# A minibinder against a SMODS-associated protein from Dyadobacter

The binder covered a surface made mainly of β-strands and adjoining loops on its target, a SMODS-associated and fused to various effectors domain-containing protein from Dyadobacter. Two helices of the 66-residue minibinder lay against this surface. All structures and binding outcomes were computed, and none was tested experimentally.

Target sequence: MGQPHYKIEYSIARKAYLFVSQGRHGCVDKVVTFQLIGNDIYNLAFGDWKRDDIEFDDLVVTDNGDMEMVLSTVIEITKMFLAANPDVYVYFTGSTAARTRLYQIIIGNISEIVVGQYDVWGELEGHWVPFEKNVNYEAFLVSKSL

Starting binder: SRFGGSDSDRERDFLKAVIEFLAGEIRENRERLENSSDDRERRILRLIIDGHAEVRAEYIELYRQQ

Predicted complex (target, then binder):
């Protein structure tokens, strides 16, 4: 399912992407980065761009009331990254169990449109298994299917 | 081109945003590492911290070239 997403800015030579969330708190800049953590595995990190006037507060990731739109944009960014790097894996997890559960739900909701194009795994008790809906994983891996 | 080529101020702001974001990620993950007693989690966090630091260093060098 082609979900709407925000306009994405990126540097062709770099591993960083930017978009602007628009919602109840006005415009909030979001950054998504990929960094190599070994064996062709990249960690995905995303969060708010912290301007000098807000870097000290509790707005690590601002909920602007547009979570589905934000996550759809991160998904599109991940697809762009994997298209440019077809032989790698992207690792990600939530900062809390609740956020990791949210990611499980989101992946489950789009699973039919990613099957055949992407392989998704979840981590259970130190082991990677193929993703299944309604299972609480510790982390996720995604790659392009062969 | 996403940067428009001719607006060095926008490019410097983008690079600065990435550098500062990664500094925050490094700090947050170091705090998580200090509070973790799970050997697997600690190993992954160290790899993530090192990865963030490497990308941040690359972006600092790019920033200096502007």
């Amino acid at each position: 399912m082609g979900q709407p997403h925000y306009k994405i800015e990126y540097s062709i030579a770099r591993k960083a992407y930017l978009f602007v969330s628009q919602g109840r708190h006005g415009c909030v800049d979001k950054v998504v980065t990929f960094q190599l953590i070994g064996n062709d595995i990249y960690n995905l990190a995303f969060g708010d761009w912290k301007r000098d006037d807000i870097e000290f507060d509790d707005l690590v990731v601002t909920d602007n009331g547009d979570m589905e739109m934000v996550l759809s944009t991160v998904i599109e960014i991940t697809k762009m990254f994997l298209a440019a790097n077809p032989d790698v894996y992207v690792y990600f997890t939530g900062s809390t169990a609740a956020r990791t559960r949210l990611y499980q739900i989101i992946i489950g909701n789009i699973s039919e449109i990613v099957v055949g194009q992407y392989d998704v795994w979840g981590e259970l008790e130190g082991h990677w298994v193929p993703f299944e809906k309604n299972v609480n994983y510790e982390a996720f891996l995604v790659s392009k299917s062969l | 081109s996403r940067f428009g080529g001719s607006d060095s101020d926008r490019e410097r702001d983008f690079l600065k945003a990435v550098i500062e974001f990664l500094a925050g990620e490094i700090r947050e993950n170091r705090e998580r590492l200090e509070n973790s007693s799970d050997d697997r989690e600690r190993r992954i966090l160290r790899l993530i911290i090192d990865g963030h630091a490497e990308v941040r260093a690359e972006y600092i060098e790019l920033y200096r070239q502007q």

## 1. F14->M + R40->H

F14->M + R40->H was predicted to impair binding relative to the starting design. Binder F14 had rested against target A16 and L18, while binder R40 formed a salt bridge with target E123. The variant could not be placed reliably, and either mutation could have been responsible.

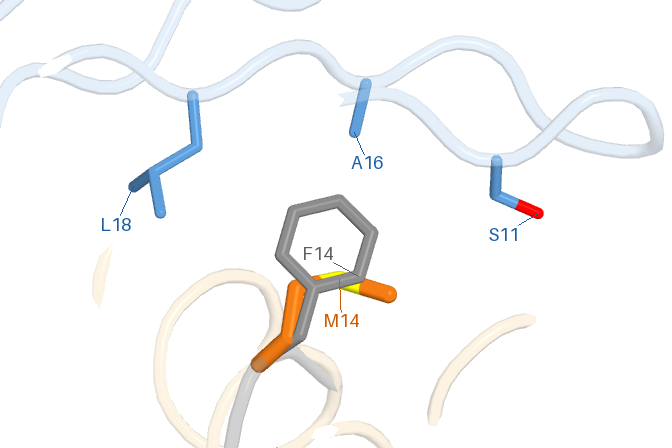
F14->M overlaid on the earlier pose near target S11, A16 and L18, with the old side chain gray, the new one orange and target residues blue. In every panel, a dashed line is a polar contact in that particular model; a bond that most other predictions lack is treated as absent in the text.

## 2. R2->K + K16->E

With R2->K + K16->E, predicted affinity fell. Binder R2, in a loop, had only grazed target E9, and K16, in helix 1, had grazed target W49. Such marginal contacts did not explain why the binding mode became uncertain.

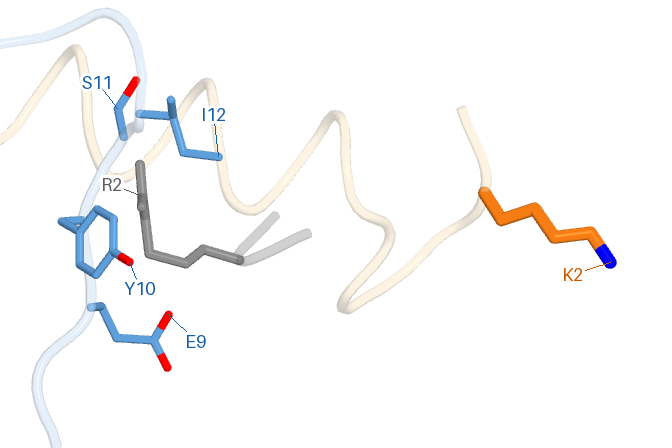
R2->K overlaid on the earlier pose near target E9, Y10, S11 and I12.

## 3. E25->Q + V55->H

Predicted affinity rose sharply with E25->Q + V55->H, and both were carried forward. In helix 2, V55 had contacted target Q35; histidine hydrogen-bonded to it and also reached target K15 and T33. Binder position 25 still just brushed target A45, while H52 and Y59 lost hydrogen bonds to target Q35 and the A16 backbone, respectively. A polar ring plausibly suited this polar patch, although its contribution was not isolated.

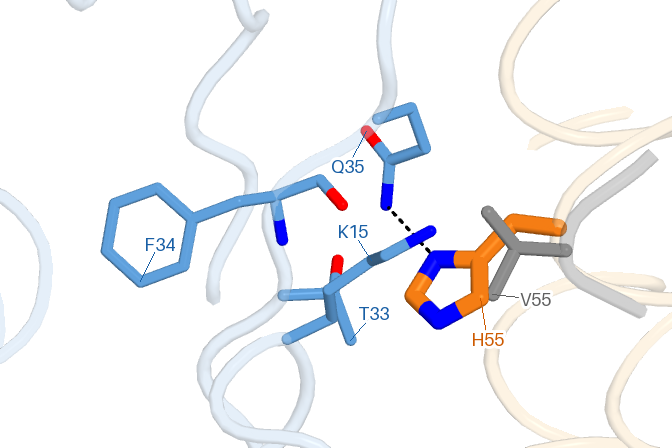
V55->H with target K15, T33, F34 and Q35.

## 4. L22->W

L22->W was predicted to impair binding severely compared with the best design so far. The helix 1 leucine had lain against target T33, and tryptophan left no dependable binding mode, suggesting too little room for an indole.

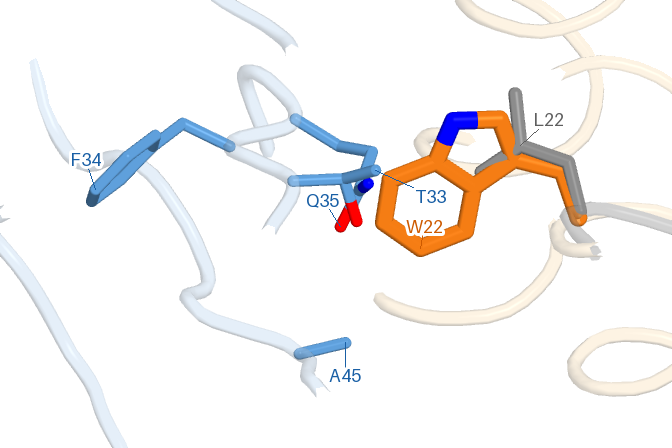
L22->W overlaid on the earlier pose near target T33, F34, Q35 and A45.

## 5. A17->W

A17->W greatly decreased predicted affinity. Alanine had contacted target W49; tryptophan also reached target V31 and F56, but the binder shifted. The added bulk may have pushed helix 1 out of a better fit.

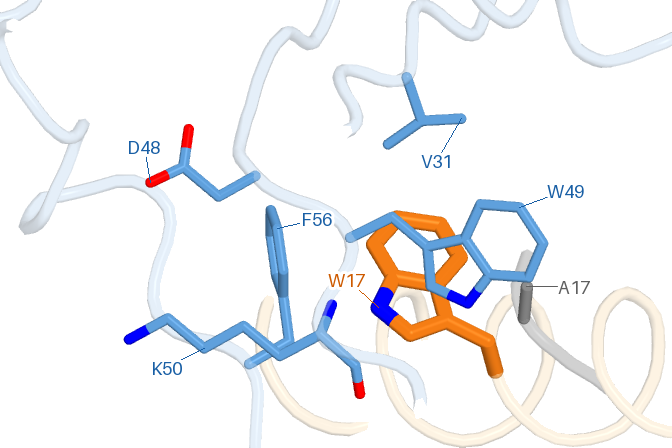
A17->W with target V31, D48, W49, K50 and F56.

## 6. F14->M + Y59->R

For F14->M + Y59->R, predicted affinity fell steeply. Binder F14 had nestled among target Y10, S11, I12, A16, Y17 and L18. Binder Y59 had contacted target I12 and A16 and hydrogen-bonded to the I12 backbone. Removing both rings from this patch may explain why no reliable complex emerged.

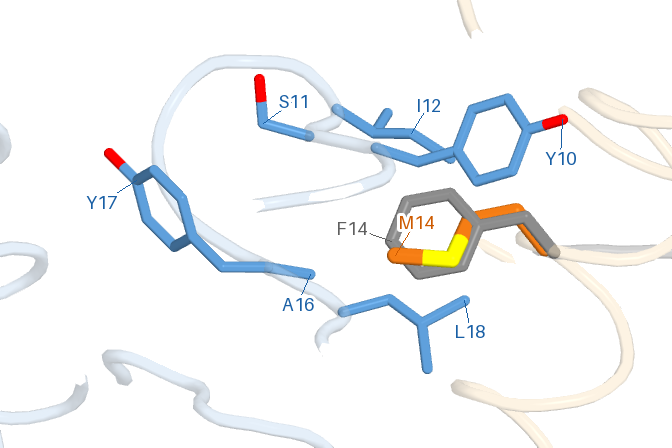
F14->M overlaid on the earlier pose near target Y10, S11, I12, A16, Y17 and L18.

## 7. F21->L + Y59->F

F21->L + Y59->F caused a large decrease in predicted affinity. Binder F21, in helix 1, had covered target V31, T33, A45, F46 and G47. Leucine offered no flat ring there, and phenylalanine at 59 lacked tyrosine's hydroxyl. Either loss could have left the binder's placement uncertain.

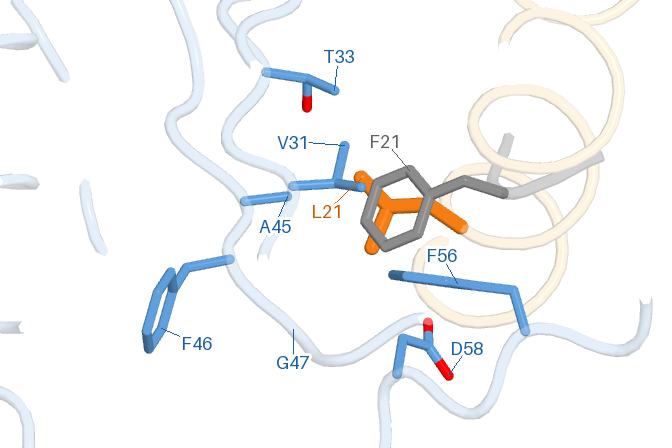
F21->L with target V31, T33, A45, F46, G47, F56 and D58.

## 8. R40->P + Y59->T

Predicted affinity was essentially unchanged by R40->P + Y59->T, and the pair was not kept. Binder R40's salt bridges with target E123 and E138 disappeared, as did Y59's contacts, and neither replacement touched the target consistently. Binder H52 regained its hydrogen bond to target Q35. The lost contacts thus appeared dispensable or replaceable.

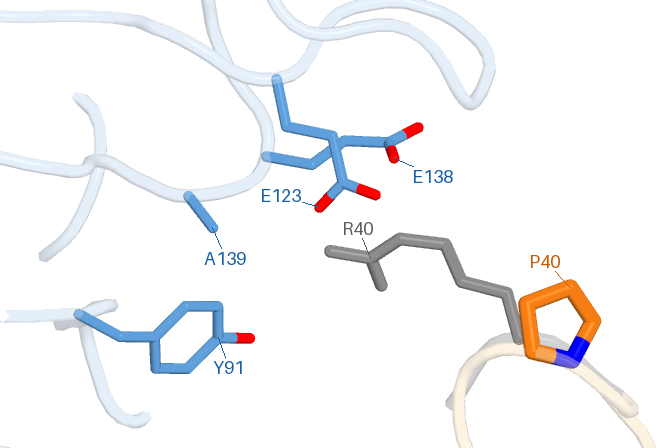
R40->P with target Y91, E123, E138 and A139.

## 9. R40->L + I44->G

R40->L + I44->G was predicted to impair binding greatly, and the binder had no well-defined placement. Since losing R40 had been tolerated in design 8, the glycine was the likelier cause: it removed the side chain resting on target Y91 and could have destabilized helix 2.

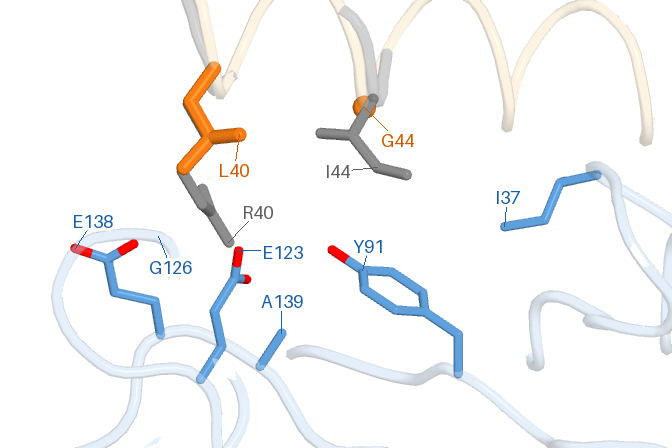
R40->L + I44->G overlaid on the earlier pose near target I37, Y91, E123, G126, E138 and A139.

## 10. L62->Y

L62->Y increased predicted affinity and was retained. Near the end of helix 2, leucine had skimmed target I12, whereas tyrosine skimmed target A13. Binder Y59 gained packing and a hydrogen bond with target S11, while binder L15 lost contact with target I12. The benefit may therefore have been indirect.

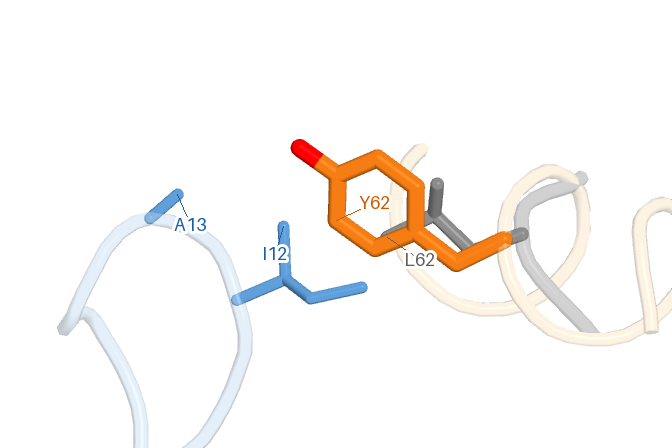
L62->Y with target I12 and A13.

## 11. F21->V

Predicted affinity dropped sharply with F21->V, which yielded no trustworthy binding mode. This single mutation showed the importance of the phenylalanine. Valine was probably too short to span the surface from target V31 and T33 to G47, where small side chains leave room for a ring.

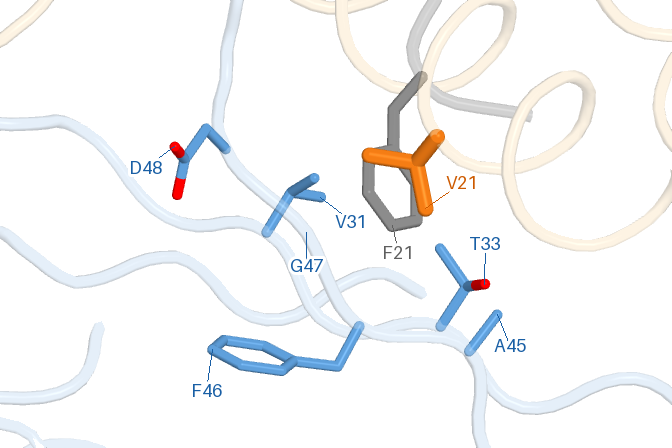
F21->V with target V31, T33, A45, F46, G47 and D48.

## 12. F14->Y + F21->M

The pair F14->Y + F21->M was predicted to impair binding severely. Tyrosine added a hydroxyl where binder F14 had met target E9, Y10, S11, A16, Y17 and L18, and methionine replaced F21's rigid ring with a flexible chain. The complex became uncertain, with neither effect separable.

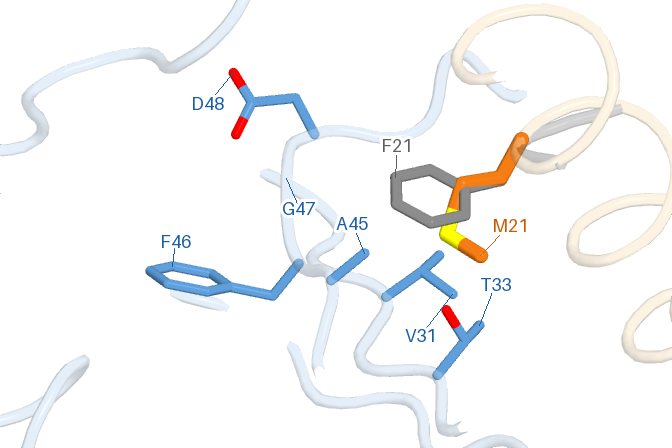
F21->M overlaid on the earlier pose near target V31, T33, A45, F46, G47 and D48.

## 13. A17->V + H52->L

With A17->V + H52->L, predicted affinity rose, and both were carried forward. Valine kept alanine's contact with target W49 and added target L18, plausibly filling a small hydrophobic gap. Leucine lay against target Q35, as histidine had. Binder E11 gained a salt bridge with target R14, while binder E58 lost one with target K15. Binder H55 exchanged a backbone hydrogen bond with target F34 for one with R14. Neither mutation could be credited alone.

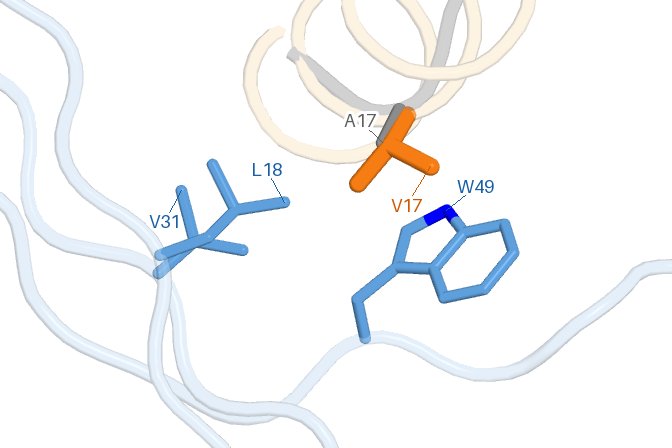
A17->V with target L18, V31 and W49.

## 14. F14->W + F21->I

F14->W + F21->I lowered predicted affinity substantially, leaving the binder without a credible placement. Tryptophan may have crowded the F14 site beside target A16 and L18, but isoleucine, β-branched like the valine of design 11, might alone have disrupted packing over target A45 and G47.

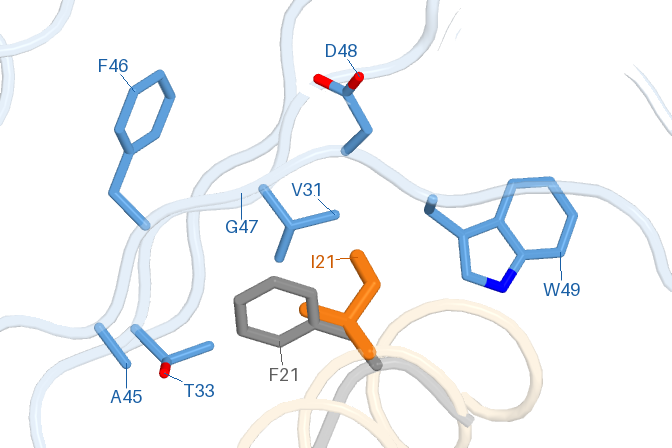
F21->I overlaid on the earlier pose near target V31, T33, A45, F46, G47, D48 and W49.

## 15. V17->W + L47->A

A large fall in predicted affinity followed V17->W + L47->A. Tryptophan kept target W49 but traded L18 for D29 and V31, while binder position 47 still only grazed target I37. Among other rearrangements, binder E11 lost its salt bridge with target R14, and binder E20 its hydrogen bond to W49. Excess bulk at 17 was a likely cause, given design 5.

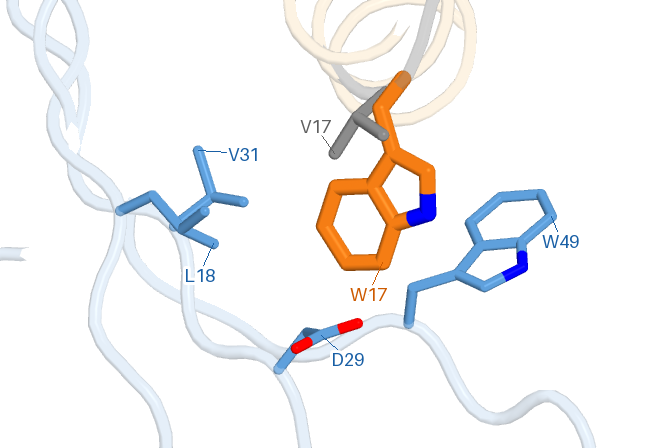
V17->W with target L18, D29, V31 and W49.

## 16. L47->I

L47->I was predicted to impair binding strongly. Isoleucine pressed more closely against target I37 than leucine had, but the binder moved: E11, F14 and V17 lost contacts with target R14, E9 and L18, respectively. Closer packing on helix 2 apparently came at the expense of helix 1.

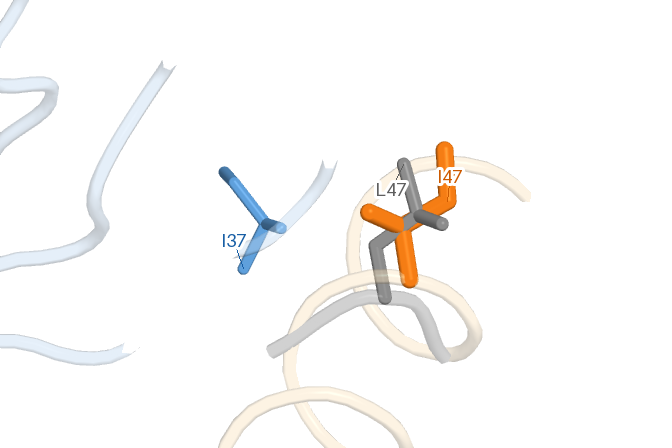
L47->I with target I37.

## The final design and what the target favors

Design 13 was best overall, combining E25->Q, V55->H, L62->Y, A17->V and H52->L. Its interface was modelled with confidence, and its predicted affinity was far above that of the starting design.

Final binder: SRFGGSDSDRERDFLKVVIEFLAGQIRENRERLENSSDDRERRILRLIIDGLAEHRAEYIEYYRQQ

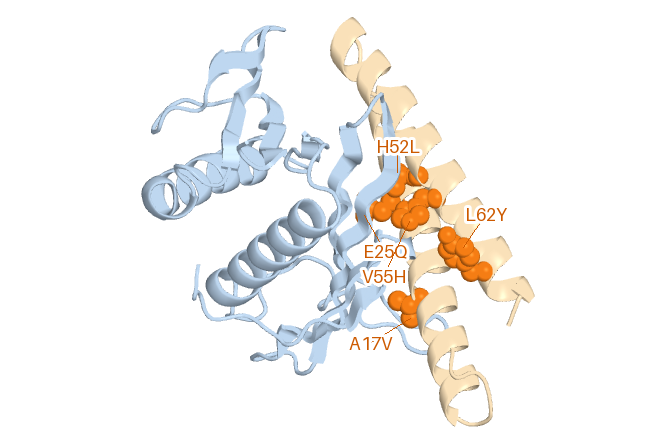
The whole final complex, with the target pale blue, the binder pale orange and side chains differing from the start as orange spheres.

The predictions favored a helix 1 anchored by F21 over target V31, T33 and A45–G47, and probably by F14 beside target A16 and L18, although F14 was never mutated alone. Around these rings, they favored moderate hydrophobic side chains: V17 against target L18 and W49, and L22 against T33.

On helix 2, they favored a hydrogen-bonding H55 and a nonpolar L52 at target Q35, I44 against target Y91, and Y62, which finally lay against target R14. Of these, only Y62 was tested alone. Binder R40 and Y59 appeared less critical. The changes to avoid were tryptophan at 17 or 22, isoleucine at 47, loss of the ring at 21 and probably glycine at 44.